# Reshaping a nanobody against a Clostridiales DUF3343 protein

The surface covered by this nanobody combines strands, an adjoining loop and one side of a helix, mixing hydrophobic and charged side chains. It belongs to a DUF3343 domain-containing protein from a Clostridiales bacterium.

Target sequence: MSQVLYTFSSSHTAMEAELLCEEMGHPCRLIPLPSMISAGCGLALLCPAASRGAVAGLLRQHQLETEGLYAGAGKVWEEMRDDLP

Starting nanobody: QVQLVESGGGSVQAGGSLRLSCAASGQTVSNLDFGWFRQAPGKEREGVAALYVDYDLTYYADSVKGRFTVSLDNAKNTVYLQMNSLKPEDTALYYCAASGRSLSVTQLEKEMDYWGQGTQVTVSA

Predicted structure:
Amino acid sequence: MSQVLYTFSSSHTAMEAELLCEEMGHPCRLIPLPSMISAGCGLALLCPAASRGAVAGLLRQHQLETEGLYAGAGKVWEEMRDDLP
Amino acid sequence: QVQLVESGGGSVQAGGSLRLSCAASGQTVSNLDFGWFRQAPGKEREGVAALYVDYDLTYYADSVKGRFTVSLDNAKNTVYLQMNSLKPEDTALYYCAASGRSLSVTQLEKEMDYWGQGTQVTVSA
Repeated sequence: MSQVLYTFSSSHTAMEAELLCEEMGHPCRLIPLPSMISAGCGLALLCPAASRGAVAGLLRQHQLETEGLYAGAGKVWEEMRDDLP
Repeated sequence: QVQLVESGGGSVQAGGSLRLSCAASGQTVSNLDFGWFRQAPGKEREGVAALYVDYDLTYYADSVKGRFTVSLDNAKNTVYLQMNSLKPEDTALYYCAASGRSLSVTQLEKEMDYWGQGTQVTVSA
């Protein structure tokens, strides 16, 4: 099943995002930031691809700024464009 | 059902190494995510390491980063914890745990479905 991964400038923001998604019923999880995306330590928010639009809207509404969005199936992540409707 | 059996614990002097094994049965290790936990006397159990198998990602507690390495052997259906540069504060009962669902770094212990019995590690000064 395809997943998307939101990245953030701080682990604090990532943790706020997970909590918000959980409160709103989205099945998102924090995982370690994959090294192919960034060599630094950190956390990223893993979400089902089907939830991407709802989660993006939720994060925007609550001013939780993301640095990037990636699509993946397993170990490979590819940066996504947030294409318009 | 999944069963987990830890082994490899023992006594070592500070600076030494041990490798813990967690043999899984009932499911292949490729269908699970894993965690290693430890509990020292008088303390709460804490997460030490996690392995996100589908993503080939690892998590380590700050107290063990650079010293501990988690790995997986699909052929033996076994997960390992390599512990190097051991310190007396690493003395604890070590547990292997597994989950059939994606783990969140913030809720590792809560999300584990299966637990081993534990193996003792004692590090003398």

Residues are numbered sequentially along each chain, without an antibody numbering scheme. At the start, the binder's CDR2 lay over the target's Ile31, Pro32 and their neighbours, while CDR3 met Glu18, Arg29 and Leu30.

All structures and binding outcomes here were predicted, with no experiments behind them. Each mutant was built from and compared with the reference, the best design up to that point.

## Q107K

The Q107K change seemed to help predicted binding. Gln107 in CDR3 had only grazed the target's helical Glu22, whereas lysine formed a salt bridge with it. Supplying the opposite charge probably explained the gain, and this mutant became the reference.

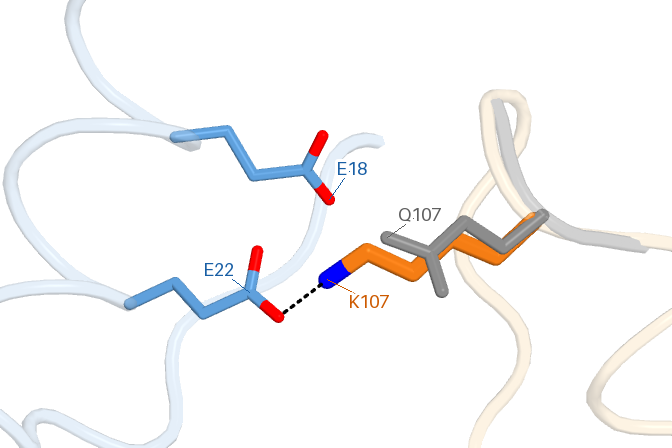
Q107K near Glu18 and Glu22, with the old side chain in gray, the new one in orange and target residues in blue. These views use one predicted model apiece and draw its polar contacts as dashes; the text goes by what most predictions agree on, which may be fewer bonds.

## L103K

With L103K, predicted binding suffered badly. Leu103 in CDR3 had made a backbone hydrogen bond to the target's Arg29, and the mutant could not be docked confidently. Lysine has the same backbone, so repulsion from the arginine was a plausible cause. Leucine stayed.

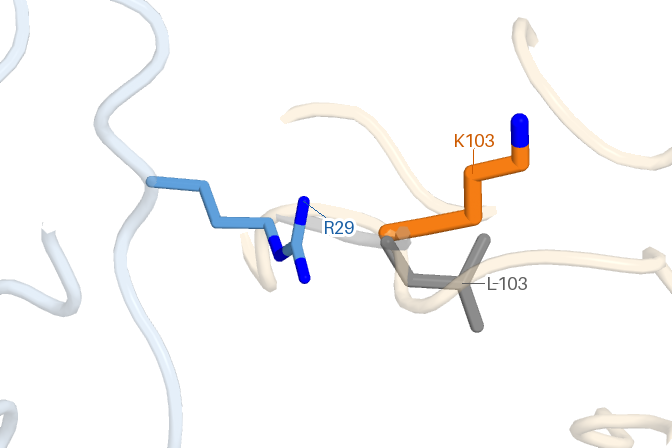
L103K beside the target's Arg29.

## Y52V

Y52V left the modelled hold on the target much looser. The ring of Tyr52 in CDR2 had rested on the target's Ile31 and Pro32. Valine, which gave no reliable complex, was probably too short to cover them and was discarded.

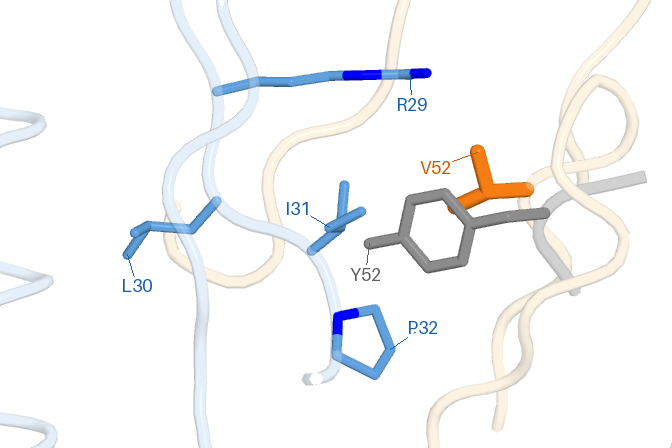
Y52V with target residues Arg29 through Pro32.

## T106V

The T106V change appeared to hurt predicted binding. Thr106 in CDR3 had touched the target's Met15 and hydrogen-bonded to Glu18. The mutant's placement was uncertain, but valine resembles threonine without its hydroxyl, which pointed to the lost bond. Threonine was retained.

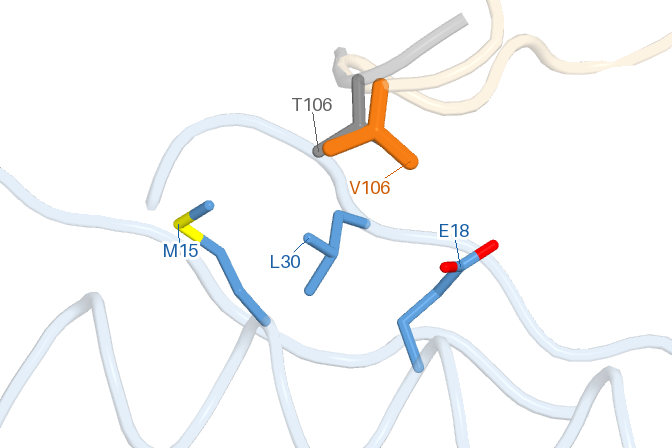
T106V near the target's Met15, Glu18 and Leu30.

## L57Y

For L57Y, predicted binding fell sharply. Leu57 in CDR2 had sat against the target's Ile31 and Pro34, and no convincing arrangement emerged with tyrosine. The larger ring may have crowded this loop, and the reference stood.

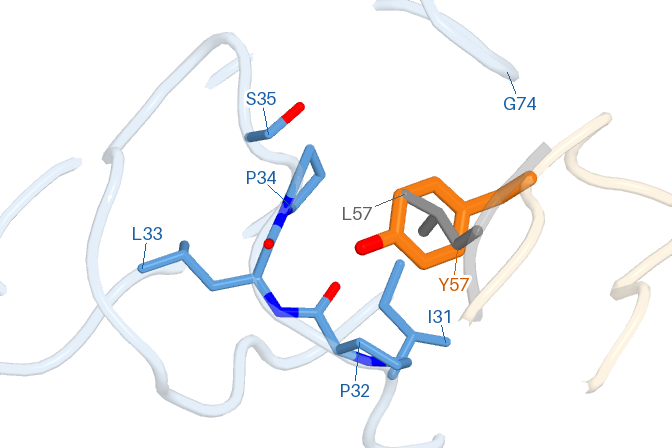
L57Y with the target's Ile31 through Ser35 and Gly74.

## L57A

L57A made the modelled hold much tighter. Alanine traded leucine's contacts with the target's Ile31 and Pro34 for one with Pro32. The binder's Tyr55 gained packing on Ile31 and a hydrogen bond to Gln3, and its Asp56 paired backbones with Ser35, although its Thr106 left Met15.

Removing bulk apparently let CDR2 settle closer, showing that a side chain can touch the target and still be in the way. This mutant became the reference.

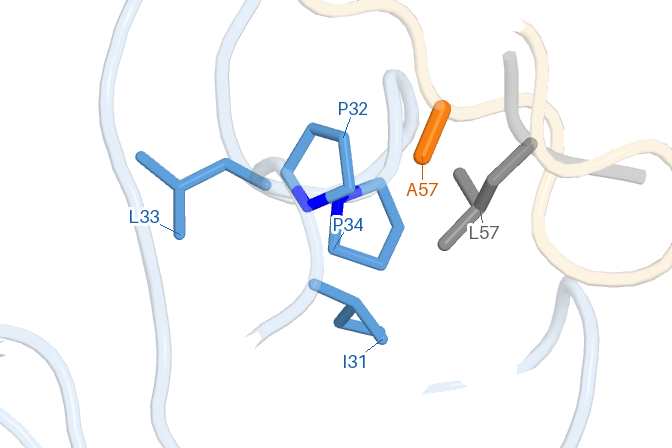
L57A against target residues Ile31 through Pro34.

## Y59W

The Y59W change seemed to do little to predicted binding. Tyr59 in CDR2 had lain against the target's Pro32 and Leu43, and tryptophan kept only Pro32. The binder's Ser102 gained a backbone hydrogen bond to Arg29, perhaps compensating. Tyrosine stayed.

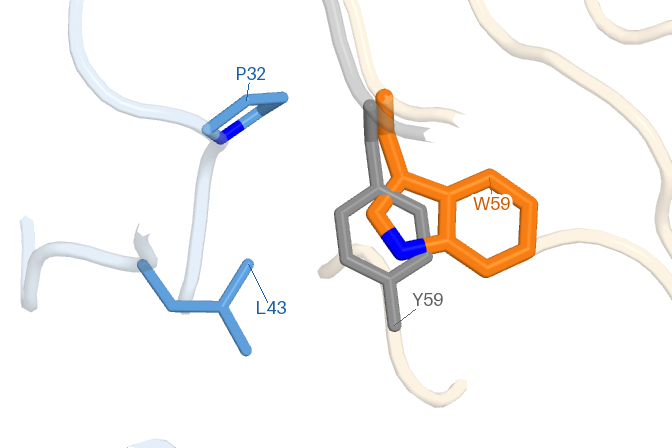
Y59W near the target's Pro32 and Leu43.

## S102P

Under S102P, predicted binding was essentially unaffected. Ser102 in CDR3 had packed against and hydrogen-bonded to the target's Arg29, which proline merely brushed. Elsewhere, the binder's Asp54 paired backbones with Lys75 and its Tyr55 reached Pro34, but its Tyr59 left Leu43 and its Arg101 neared the like-charged Arg29. These shifts may have cancelled out, and the reference remained.

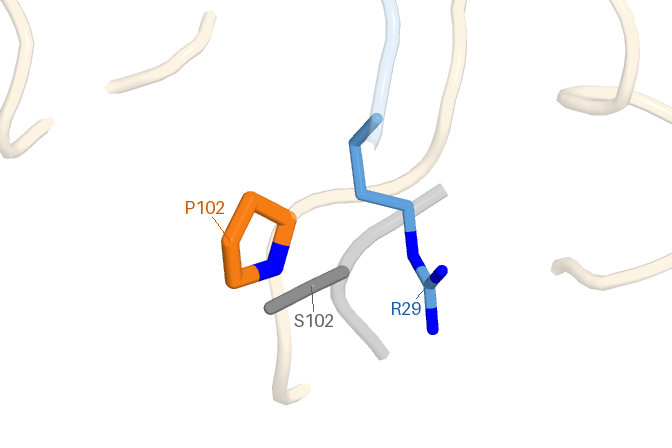
S102P beside the target's Arg29.

## T58S

T58S left the modelled hold neither tighter nor looser. Both residues at this CDR2 position scarcely reached the target's Pro32, suggesting that threonine's methyl contributed little. The binder's Thr106 regained Met15 without evident benefit, and serine was not adopted.

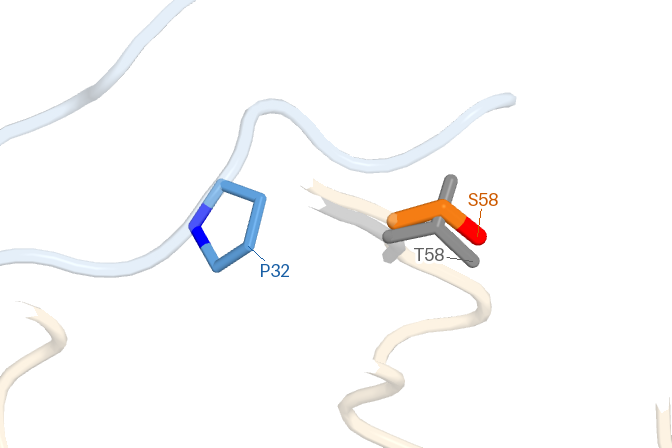
T58S near the target's Pro32.

## D54I, D56Y and L103A

Together, D54I, D56Y and L103A seemed to hurt predicted binding. The binder's Tyr56 kept its backbone bonds to the target's Ser35 and packed there, but lacked aspartate's side-chain hydrogen bond. Binder positions 54 and 103 had only marginal contacts before and after, while Tyr59 lost the target's Leu43 and Ser102 stopped packing on Arg29. No single change could be blamed, and all were dropped.

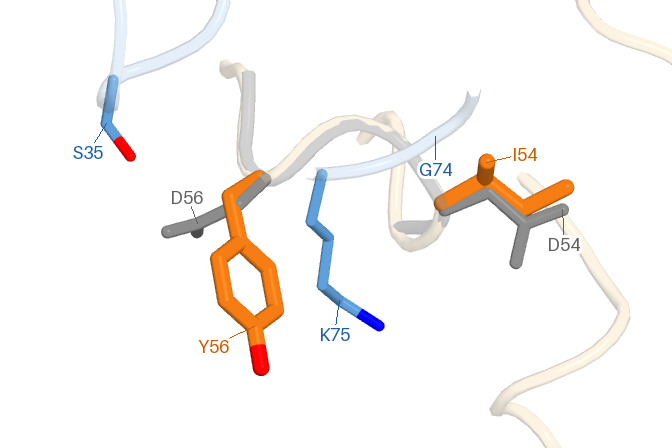
D56Y and D54I with the target's Ser35, Gly74 and Lys75.

## Y55Q, T58P and S104R

With Y55Q, T58P and S104R, predicted binding deteriorated greatly, and no dependable complex emerged. The binder's Tyr55 had bonded to the target's Gln3 and packed against Ile31, Leu46, Gly74 and Trp77; its Ser104 had bonded to Glu18 and touched Arg29. Losing the ring, stiffening CDR2 at the peripheral position 58 or putting arginine beside arginine could each have contributed. None was kept.

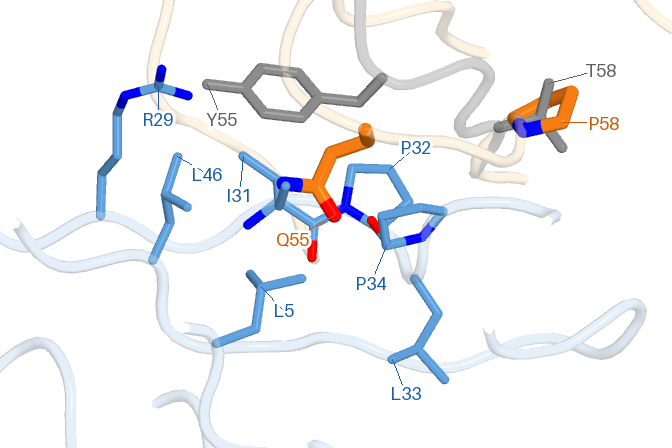
Y55Q and T58P laid onto the reference's pose, near target residues including Ile31, Pro32 and Leu46.

## Y52N

Y52N made the modelled hold far looser, with no trustworthy placement. Small, polar asparagine presumably could not replace the ring's packing on the target's Ile31 and Pro32. As valine had also failed, hydrophobicity alone seemed insufficient here. Tyrosine remained.

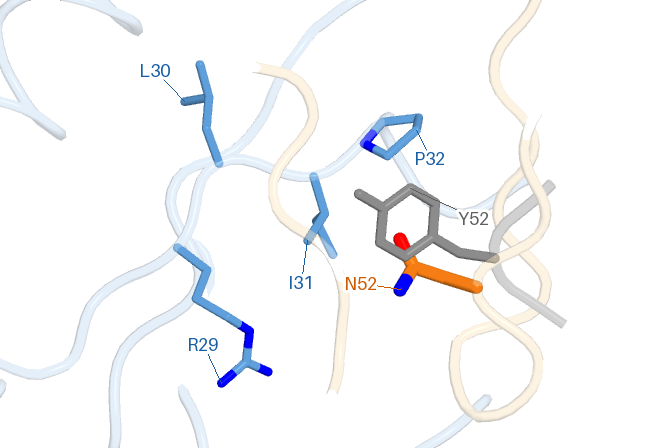
Y52N with target residues Arg29 through Pro32.

## S104Y

The S104Y change appeared to hurt predicted binding severely. Tyrosine still touched the target's Arg29 but lost serine's hydrogen bond to Glu18. The binder's Val105 also lost its backbone pairing with Leu30, and its Tyr59 left Pro32 and Leu43. The ring seemed to wedge the partners apart and was rejected.

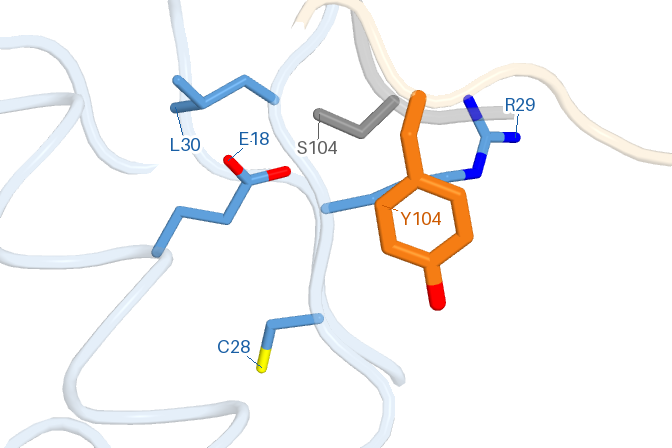
S104Y near the target's Glu18, Cys28, Arg29 and Leu30.

## Y52F, D56F and T106V

For Y52F, D56F and T106V combined, predicted binding suffered heavily. The binder's Phe52 preserved packing on the target's Ile31 and Pro32, but Phe56 lost the side-chain bond to Ser35. Both Val106 and the unchanged Ser104 of the binder lost their bonds to Glu18. T106V had hurt alone, making it a suspect, though the other changes' shares were unresolved. The reference stood.

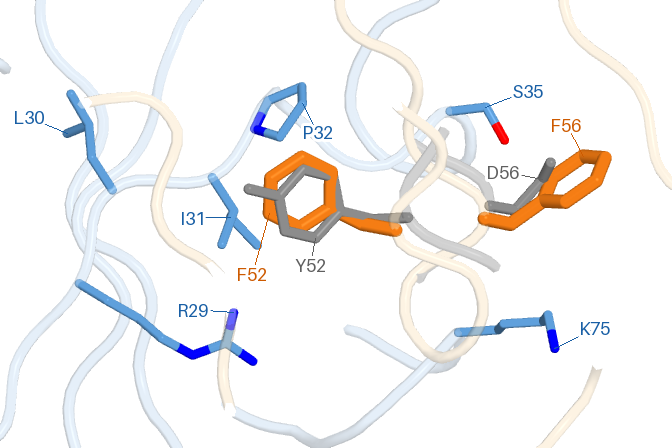
D56F and Y52F with the target's Ile31, Pro32, Ser35 and Lys75.

## Y55M

Y55M loosened the modelled hold. Methionine still touched the target's Ile31, Leu46 and Gly74, but gave up Trp77 and the hydrogen bond to Gln3, while the binder's Tyr59 left Leu43. New backbone bonds from the binder's Val53 and Asp54 to Lys75 did not compensate. Tyrosine's ring and hydroxyl apparently fitted better, so it stayed.

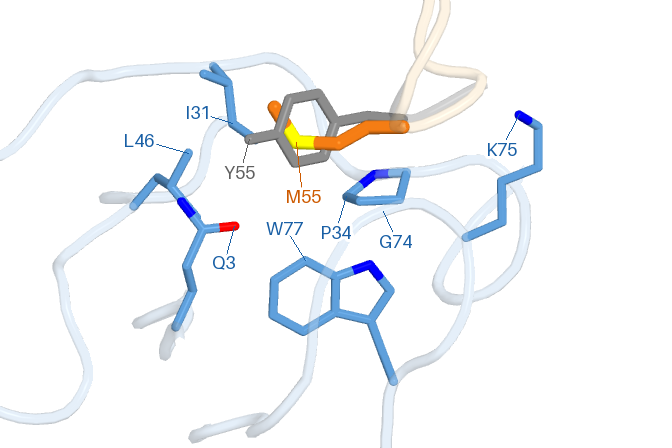
Y55M among target residues including Gln3, Ile31, Leu46 and Trp77.

## Y55F, T58I and S102R

The Y55F, T58I and S102R changes seemed very harmful to predicted binding. The binder's Phe55 retained tyrosine's packing but lost the bond to the target's Gln3, and Ile58 remained peripheral. The binder's Arg102 bonded to the target's Pro27 backbone but brought positive charge beside Arg29. Either the missing hydroxyl or repulsion might have dominated, and the set was discarded.

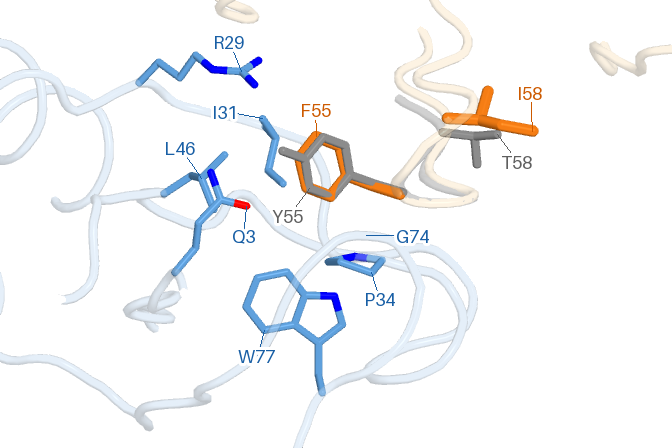
Y55F and T58I near target residues including Gln3, Ile31, Leu46 and Trp77.

## Y52F, T58A and S102P

With Y52F, T58A and S102P, predicted binding improved. The binder's Phe52 still covered the target's Ile31 and Pro32, Ala58 hardly touched Pro32, and Pro102 packed on Arg29 without serine's hydrogen bond. The binder's Leu103 gained a backbone bond to Arg29 and its Val105 packed on Leu30, while its Tyr59 and Ser104 lost packing on Leu43 and Arg29, respectively.

The contacts did not clearly explain the gain, since the same new ones had appeared in the preceding mutant. S102P alone had been neutral, so credit went to the combination, which became the reference.

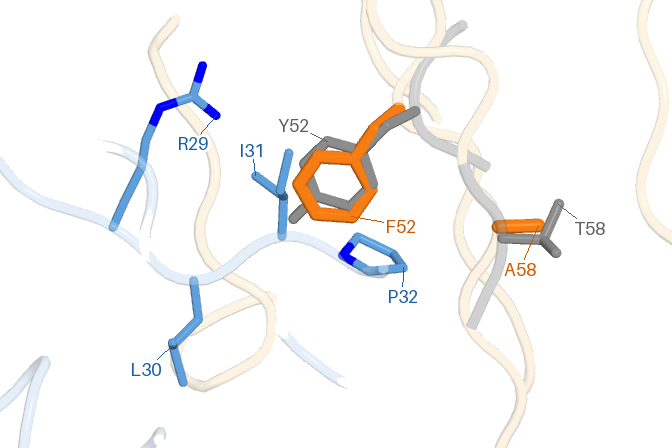
Y52F and T58A with target residues Arg29 through Pro32.

## The resulting design

The best design carried Y52F, L57A, T58A, S102P and Q107K. Its interface was modelled with confidence, and it was predicted to bind far better than the starting nanobody.

Final sequence: QVQLVESGGGSVQAGGSLRLSCAASGQTVSNLDFGWFRQAPGKEREGVAALFVDYDAAYYADSVKGRFTVSLDNAKNTVYLQMNSLKPEDTALYYCAASGRPLSVTKLEKEMDYWGQGTQVTVSA

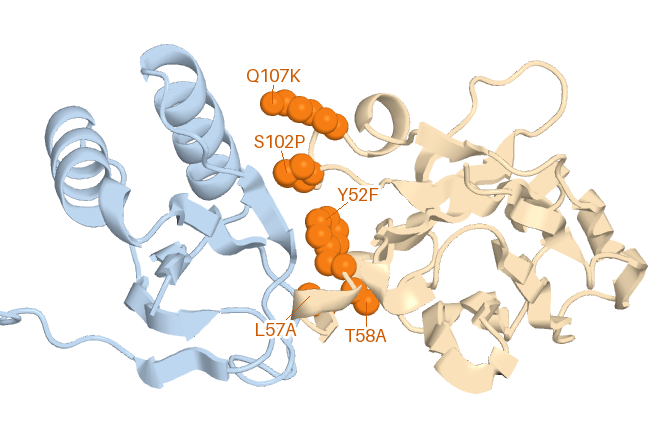
The final complex, with the target pale blue, the binder pale orange and changed side chains as orange spheres.

## What this target wants from a binder

In CDR2, the predictions favored an aromatic ring at 52 over the target's Ile31 and Pro32, tyrosine at 55 reaching Gln3 and Trp77, and a small alanine at 57. Asp56 was worth keeping for its bond to the target's Ser35, although it was never changed alone.

In CDR3, they favored small hydroxyl-bearing residues at 104 and 106 for the target's Glu18, and lysine at 107 opposite Glu22. The binder's Val105, never varied, paired backbones with the target's Leu30 and packed against Ile31, Pro32 and Leu43.

The predictions discouraged bulk at binder positions 57 and 104, loss of the rings at 52 and 55, removal of hydroxyls facing the target's Glu18 and, more tentatively, added positive charge beside its Arg29.